# Designing a minibinder for tRNA (cytidine(34)-2'-O)-methyltransferase

Target: MLNIALYQPDIPQNTAAIIRTCACLGLKLEIIKPAGFVLNEKKLDRIYMDYLKDCEIFYHESFDTFVKSKKQKRIILFTTKTTNNYTKFIFKKNDTLLFGSESKGVSEEVHGTIKNKLNIPIKNNTRSLNLATSVAIASSEALRQFG

Starting minibinder: SAREEAEAEAEELRREVVELLRARGRERAIPPERESPEDMDVLVIGLAVLLGSPEGRRLLERIIEIDQKFQALR

In silico complex, binder last:
């Protein structure tokens, strides 16, 4: 099982797209609070509610509680602040792929805490990829490696 | 305009992704109606489902380019 974790996401449309991706791929989704929006059924349309049947979502009150919940399991941060190419990394089942917020990424504390950092190389690097696109690329590569 | 061109390119790519998803029996993955012309849902789902195939890998660069075009137009 592969886990996707979002650090303080702040654009609800991206989170909705990520929920759909996780439902389609059989992944768990974890959200590290605070989010920049309220996640409830009134905020999201019926399509989001249908996908919730196929996607387990877990909430963590802080990054610290998230890290403690992982015990000895790996956390892998996807970030533009490294040159380590994601295609050269060997993923394992029960890895957690961590992505920063759309507006601010992750804090310096989070960046310093996570040892495994990867990027998704793009030719035009003047702008980062959309969060949902990044999640789709990273999760698909990990799943491709699992077979 | 640059916006209209990006929206037209995205629509063509969406049709290709939908066709591939249907051909592989993955119709459940196809998102329903889009909220806006800039909506990336179909492309993101297509990428997630298809990237492990040769067809999906050929679409990767095009999907990234569309993503970046919409990001630039904001």
């Amino acid at each position: 099982m592969l886990n996707i974790a979002l650090y303080q996401p702040d654009i609800p449309q991206n989170t909705a797209a990520i929920i759909r991706t996780c439902a389609c791929l059989g992944l768990k989704l974890e959200i590290i609070k605070p989010a920049g929006f309220v996640l409830n059924e009134k905020k999201l349309d019926r399509i989001y509610m249908d996908y919730l049947k196929d996607c387990e979502i877990f909430y963590h009150e802080s990054f610290d509680t998230f890290v403690k919940s992982k015990k000895q399991k790996r956390i892998i941060l996807f970030t533009t602040k490294t040159t380590n190419n994601y295609t050269k990394f060997i993923f394992k089942k029960n890895d957690t792929l961590l992505f920063g917020s759309e507006s601010k990424g992750v804090s310096e504390e989070v960046h310093g805490t996570i040892k495994n950092k990867l990027n998704i190389p793009i030719k035009n690097n003047t702008r980062s990829l959309n969060l949902a696109t990044s999640v789709a690329i990273a999760s698909s590569e990990a799943l491709r490696q699992f077979g | 305009s640059a916006r209209e061109e990006a929206e037209a390119e995205a629509e063509e790519l969406r049709r290709e992704v939908v066709e591939l998803l249907r051909a592989r029996g993955r119709e459940r993955a196809i998102p329903p109606e889009r909220e806006s012309p800039e909506d990336m849902d179909v492309l993101v789902i297509g990428l997630a489902v298809l990237l492990g195939s040769p067809e999906g890998r050929r679409l990767l660069e095009r999907i990234i380019e569309i993503d970046q075009k919409f990001q630039a137009l904001r």

The site on this methyltransferase includes helical residues R20, T21, C24 and L25, a helical face running from A132 to R144, and loop residues between I120 and N130. The binder meets it mainly with helices 2 and 3. All structures and binding outcomes here are computed predictions, not assay results. Each design mutates the working design, the best so far, and is compared with it.

## Design 1: V49L and D67H

Problem: What is predicted for binding with V49L and D67H?

Solution: Predicted binding drops sharply. Binder loop residue V49 only grazes target C24, whereas D67 in helix 3 hydrogen-bonds to target T133 and the N130 backbone. Histidine may fit those partners poorly, but the variant cannot be placed reliably and neither mutation is isolated.

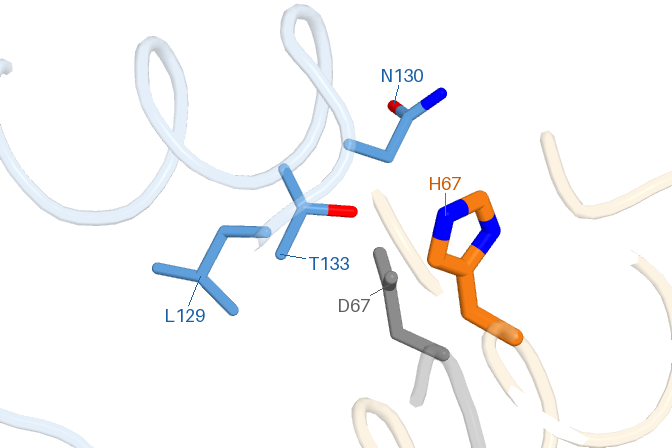
D67H near target L129, N130 and T133, with the old side chain gray, the new one orange and target residues blue. Only one of the repeated predictions is pictured each time, with dashes for its possible hydrogen bonds; some don't hold up in repeat predictions, and the text doesn't count them.

## Design 2: D67H and Q71E

Problem: Do D67H and Q71E improve predicted binding?

Solution: No, it declines steeply, with no dependable binding mode. Binder Q71 in helix 3 only brushes target S128, L129 and N130. The recurrence of D67H points toward the loss of aspartate's hydrogen bonds, though the added charge at 71 could contribute.

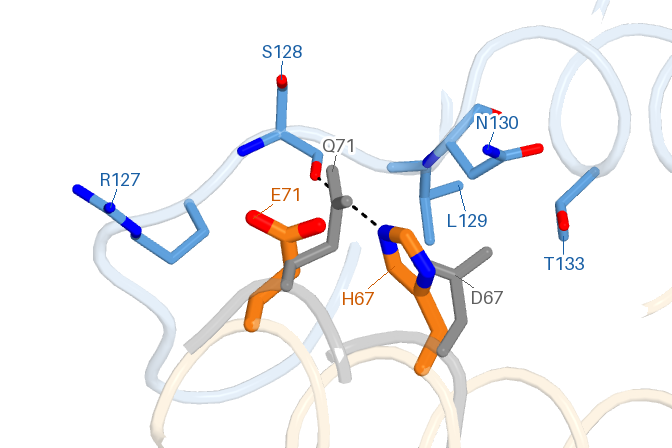
D67H and Q71E near target S128, N130 and T133.

## Design 3: A48G

Problem: Is A48G likely to strengthen binding?

Solution: Yes, the model favors it, and it becomes the working design. In binder helix 2, A48 rests against target L25 and makes a backbone hydrogen bond to S140; glycine hardly reaches either. Binder D41, V44 and L51 gain packing with target R20, A136 and R144 respectively, while V44 and I64 lose other contacts. Removing the methyl may let the helix settle differently.

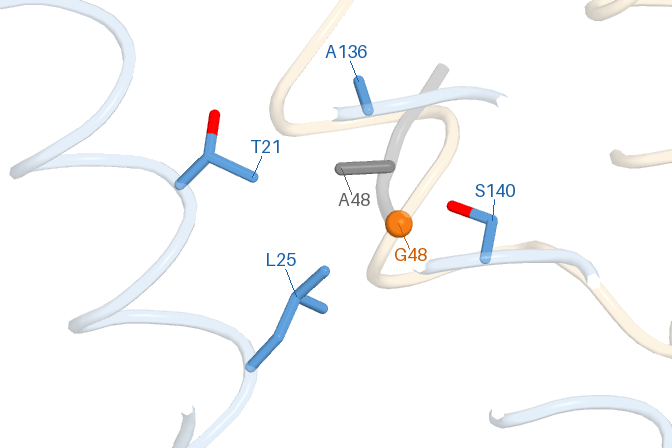
A48G near target L25, A136 and S140.

## Design 4: L60Y

Problem: Does L60Y give the target a stronger predicted partner?

Solution: No, a weaker one, whose placement is uncertain. Binder L60 in helix 3 lies against target I137. Tyrosine's larger, polar-tipped ring may not suit this aliphatic contact.

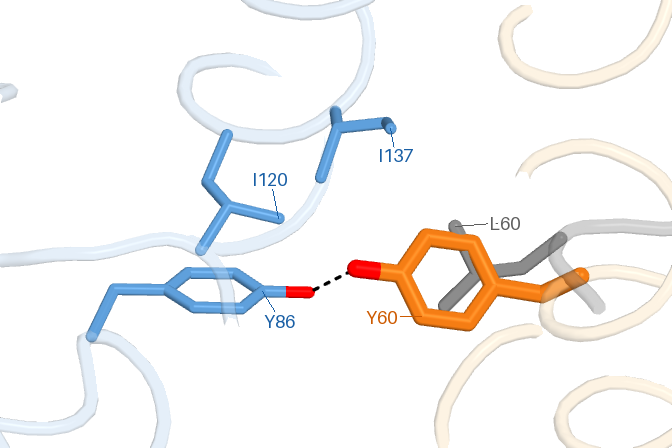
L60Y near target Y86, I120 and I137.

## Design 5: D67M and Q68S

Problem: What happens to modelled binding with D67M and Q68S?

Solution: It decreases greatly, and no reliable complex emerges. Methionine cannot reproduce binder D67's hydrogen bonds to target N130 and T133, and serine may be too short to keep Q68's contact with target L129. Either could matter.

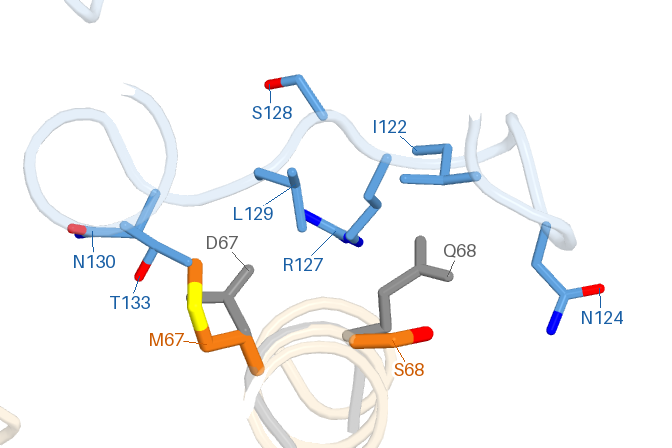
D67M and Q68S, overlaid on the earlier pose, near target L129, N130 and T133.

## Design 6: I45F

Problem: Compared with the working design, does I45F improve predicted binding?

Solution: No, it declines. Binder I45 in helix 2 nestles against target R20 and C24. A rigid aromatic ring may crowd that spot, although the variant's position is too uncertain to tell.

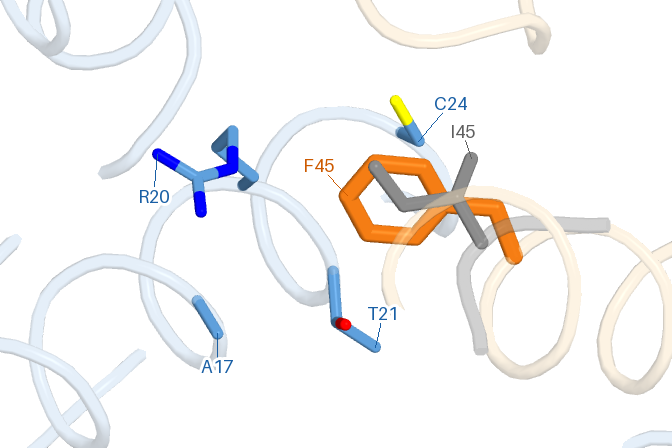
I45F near target R20, T21 and C24.

## Design 7: G48A and D67E

Problem: Are G48A and D67E likely to strengthen binding?

Solution: Yes, predicted binding rises, and both carry forward. Binder A48 contacts target T21, L25 and A136 and regains its backbone bond to S140. Binder E67 keeps the hydrogen bonds to target N130 and T133, and R26 gains one to the target C24 backbone. Only D67E separates this design from the start, so the longer carboxylate suits this background.

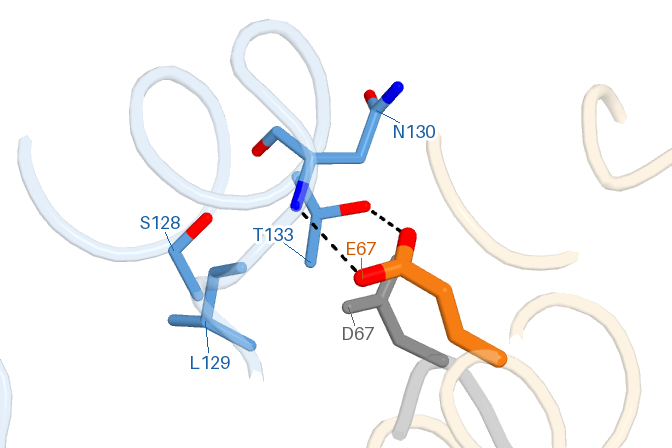
D67E near target L129, N130 and T133.

## Design 8: L47K and A72K

Problem: Do L47K and A72K make a stronger predicted partner?

Solution: No, a much weaker one, without a settled binding mode. Binder L47 in helix 2 covers target I137, so lysine could bury a charge there. Binder A72 skims target R127, which could repel the other lysine.

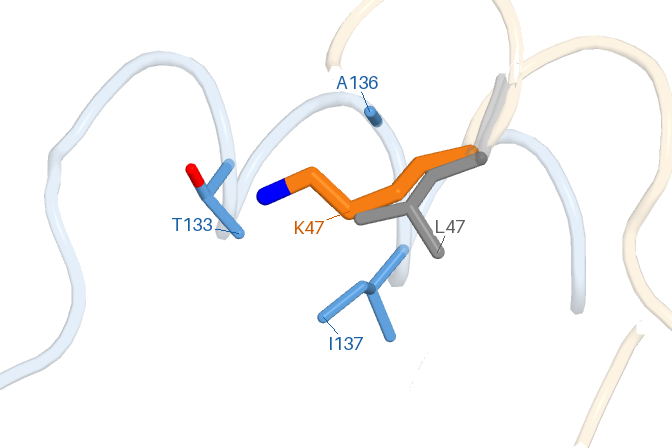
L47K, overlaid on the earlier pose, near target T133, A136 and I137.

## Design 9: L60I and I64V

Problem: What does the model expect of binding with L60I and I64V?

Solution: A large decrease. Binder residue 60 now scarcely reaches target I137. At binder position 64, also in helix 3, isoleucine contacts target I122, L129 and I137, but valine keeps only L129. Both mutations remain hydrophobic, so reach and shape seem to matter too.

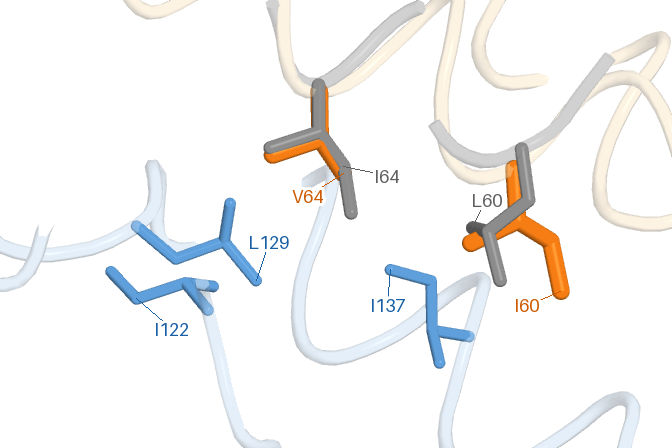
L60I and I64V near target I122, L129 and I137.

## Design 10: A6V

Problem: Does A6V improve predicted binding?

Solution: No, it is about on a par, and the working design stays. Binder position 6 lies in helix 1, where neither side chain makes lasting contact with the target.

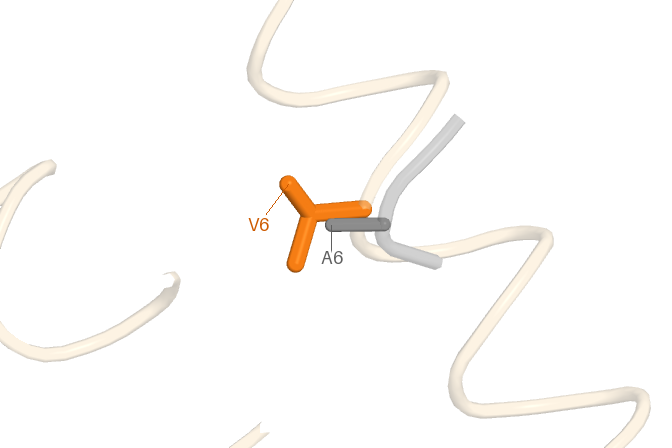
A6V, with no target residue close enough to draw.

## Design 11: D41A and E67D

Problem: Are D41A and E67D likely to strengthen binding?

Solution: Yes, the predicted gain is large, and this becomes the working design. In binder helix 2, residue 41 trades a salt bridge with target R20 for contact with A132, while D67 preserves the bonds to target N130 and T133. The binder shifts: its D39 now pairs with target R20, and V42 leans against that arginine. Binder R26 and L47 lose their contacts with target C24 and I137.

Only D41A distinguishes this design from the start. A small side chain apparently permits a better fit, even at the cost of its own salt bridge.

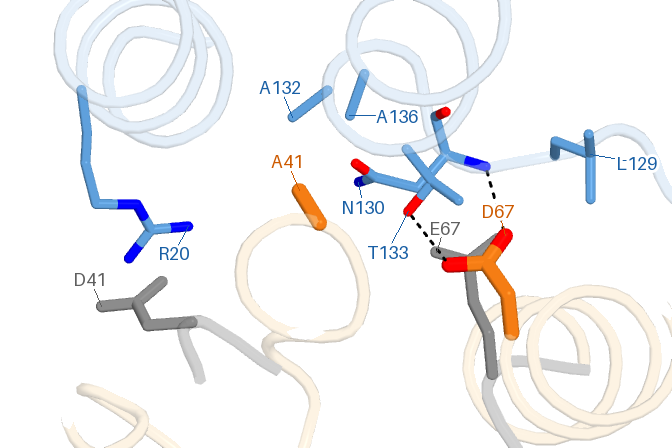
D41A and E67D near target R20, N130, A132 and T133.

## Design 12: I45K and I64Q

Problem: Do I45K and I64Q give the target a stronger predicted partner?

Solution: No, a far weaker one that cannot be positioned reliably. Binder I45 sits against target T21 and C24, and I64 against target L129 and I137. Charged or polar replacements probably suit these largely nonpolar spots poorly.

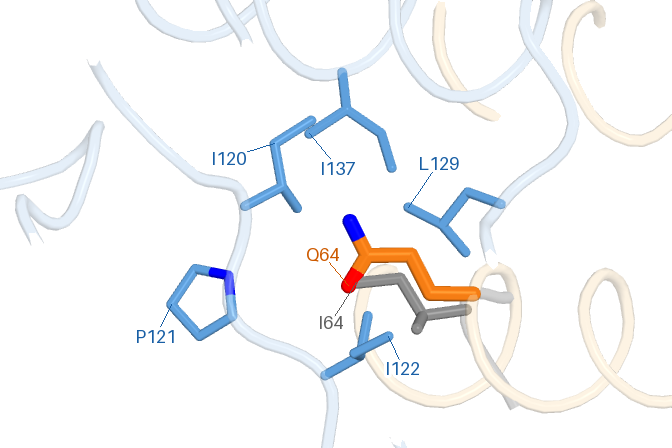
I64Q, overlaid on the earlier pose, near target I122, L129 and I137.

## Design 13: E35L and Q68E

Problem: What happens to predicted binding with E35L and Q68E?

Solution: It falls steeply, leaving the binding mode unclear. Binder loop residue E35 contacts target I47 and Y48 but lies near the like-charged target D45. Binder Q68 touches target I122 and hydrogen-bonds to the N124 and R127 backbone. Glutamate lacks glutamine's hydrogen-bond donor, which may outweigh any relief of repulsion at 35.

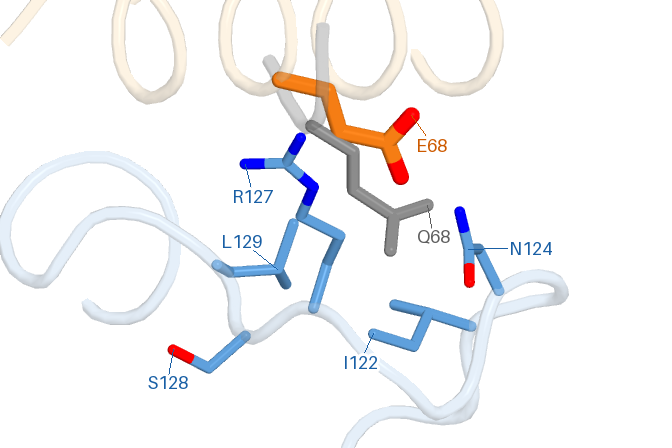
Q68E near target I122, N124 and R127.

## Design 14: P32K and D67S

Problem: Do P32K and D67S improve modelled binding?

Solution: No, it declines heavily, with no trustworthy placement. Binder P32 only grazes target Y51 but may stiffen its own loop. Serine at 67 is shorter than aspartate and uncharged, so it may not hold target N130 and T133.

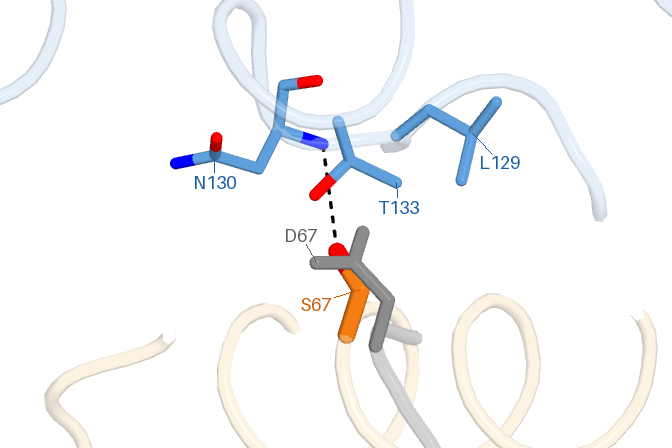
D67S near target L129, N130 and T133.

## Design 15: D67Y

Problem: Is D67Y likely to strengthen binding?

Solution: No, it is predicted to weaken it greatly, and the complex is uncertain. This single mutation isolates binder position 67. A bulky ring probably cannot replace a carboxylate that accepts hydrogen bonds from target T133 and the N130 backbone.

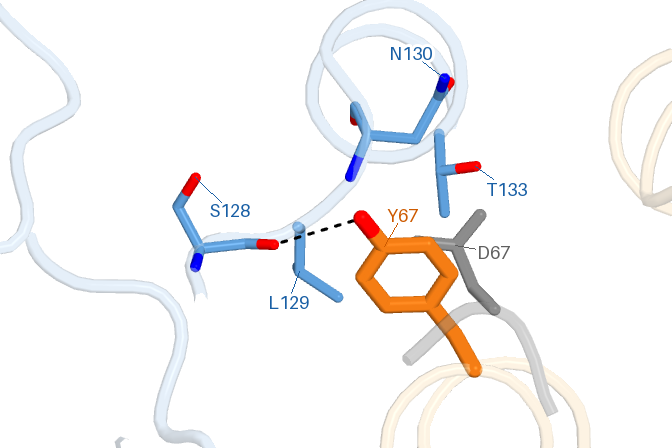
D67Y near target L129, N130 and T133.

## Design 16: A41N and E65L

Problem: Do A41N and E65L make a stronger predicted partner?

Solution: No, a much weaker one. Binder N41 hydrogen-bonds to target R20 instead of touching A132, and the binder shifts, separating its D39 and V42 from that arginine. In helix 3, E65L removes a salt bridge to target K123. Renewed packing by binder L47 and A48 evidently does not compensate.

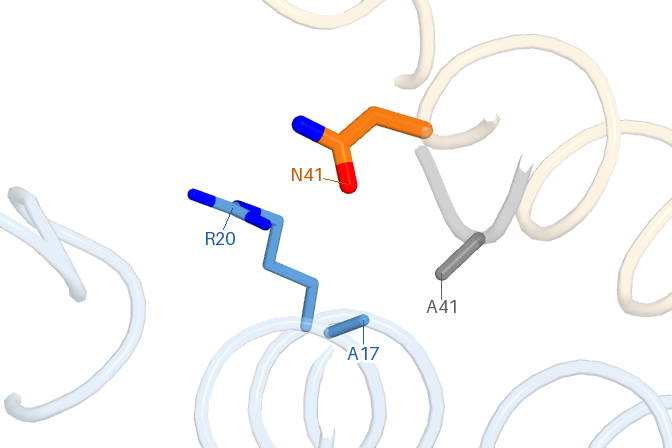
A41N near target A17 and R20, with the old binder overlaid on the new pose.

## Design 17: L51E and Q68E

Problem: What is predicted for binding with L51E and Q68E?

Solution: It decreases sharply, and no arrangement is convincing. Binder loop residue L51 lies against target S140 and R144. Glutamate might pair with that arginine but gives up nonpolar surface. Q68E again threatens the bonds to the target N124 and R127 backbone, though it is never tested alone.

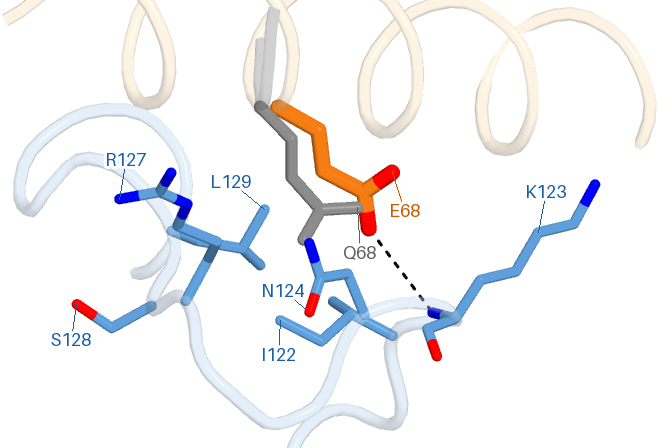
Q68E near target I122, N124 and R127.

## Design 18: A6V and E35P

Problem: Do A6V and E35P improve predicted binding?

Solution: Yes, it improves, and both are kept. Binder V6 still has no lasting target contact. Binder P35 gives up contact with target I47 and Y48 and only brushes R20, but removes the negative charge near target D45. Binder E33 gains packing and a hydrogen bond with target Y51. Since A6V alone is neutral in design 10, E35P is the likelier cause, perhaps through charge relief and a stiffer loop.

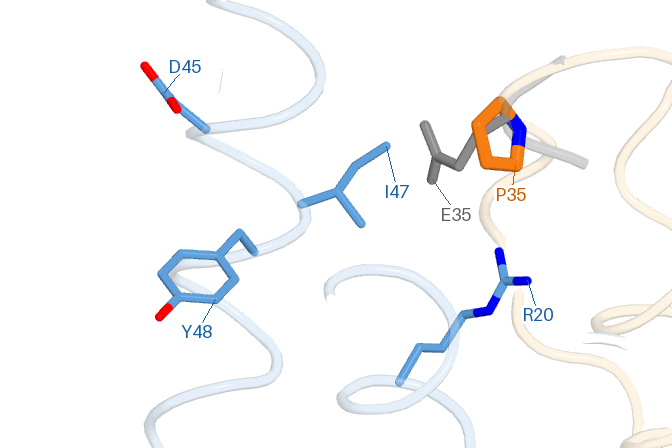
E35P near target R20, D45, I47 and Y48.

## The overall best design

Design 18 carries A6V, E35P and D41A. It has a confidently modelled interface and is predicted to bind far better than the start.

Final sequence: SAREEVEAEAEELRREVVELLRARGRERAIPPERPSPEDMAVLVIGLAVLLGSPEGRRLLERIIEIDQKFQALR

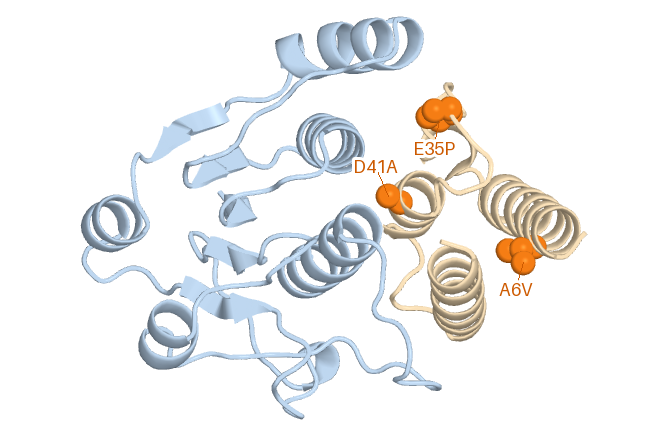
The final complex, with the target pale blue, the binder pale orange and side chains that differ from the start as orange spheres.

## What this target wants

The predictions favor a carboxylate at binder position 67, aspartate or glutamate, facing target N130 and T133. Nearby, they favor binder Q68 for the target's loop backbone and E65 for target K123, although these two are only mutated alongside other positions.

Aliphatic side chains carry the nonpolar interface: binder V44, L60 and I64 around target I137, I45 against target T21 and C24, and L51 by target S140 and R144. Small residues suit binder positions 41 and 48. Alanine at 41 appears to let binder D39 and V42 engage target R20, while proline at 35 accompanies binder E33's bond to target Y51.

The predictions disfavor aromatic rings at binder positions 45, 60 and 67. Paired mutations also caution against losing the charge at 67, placing glutamate at 68, shortening I64, or making the aliphatic contacts polar or charged.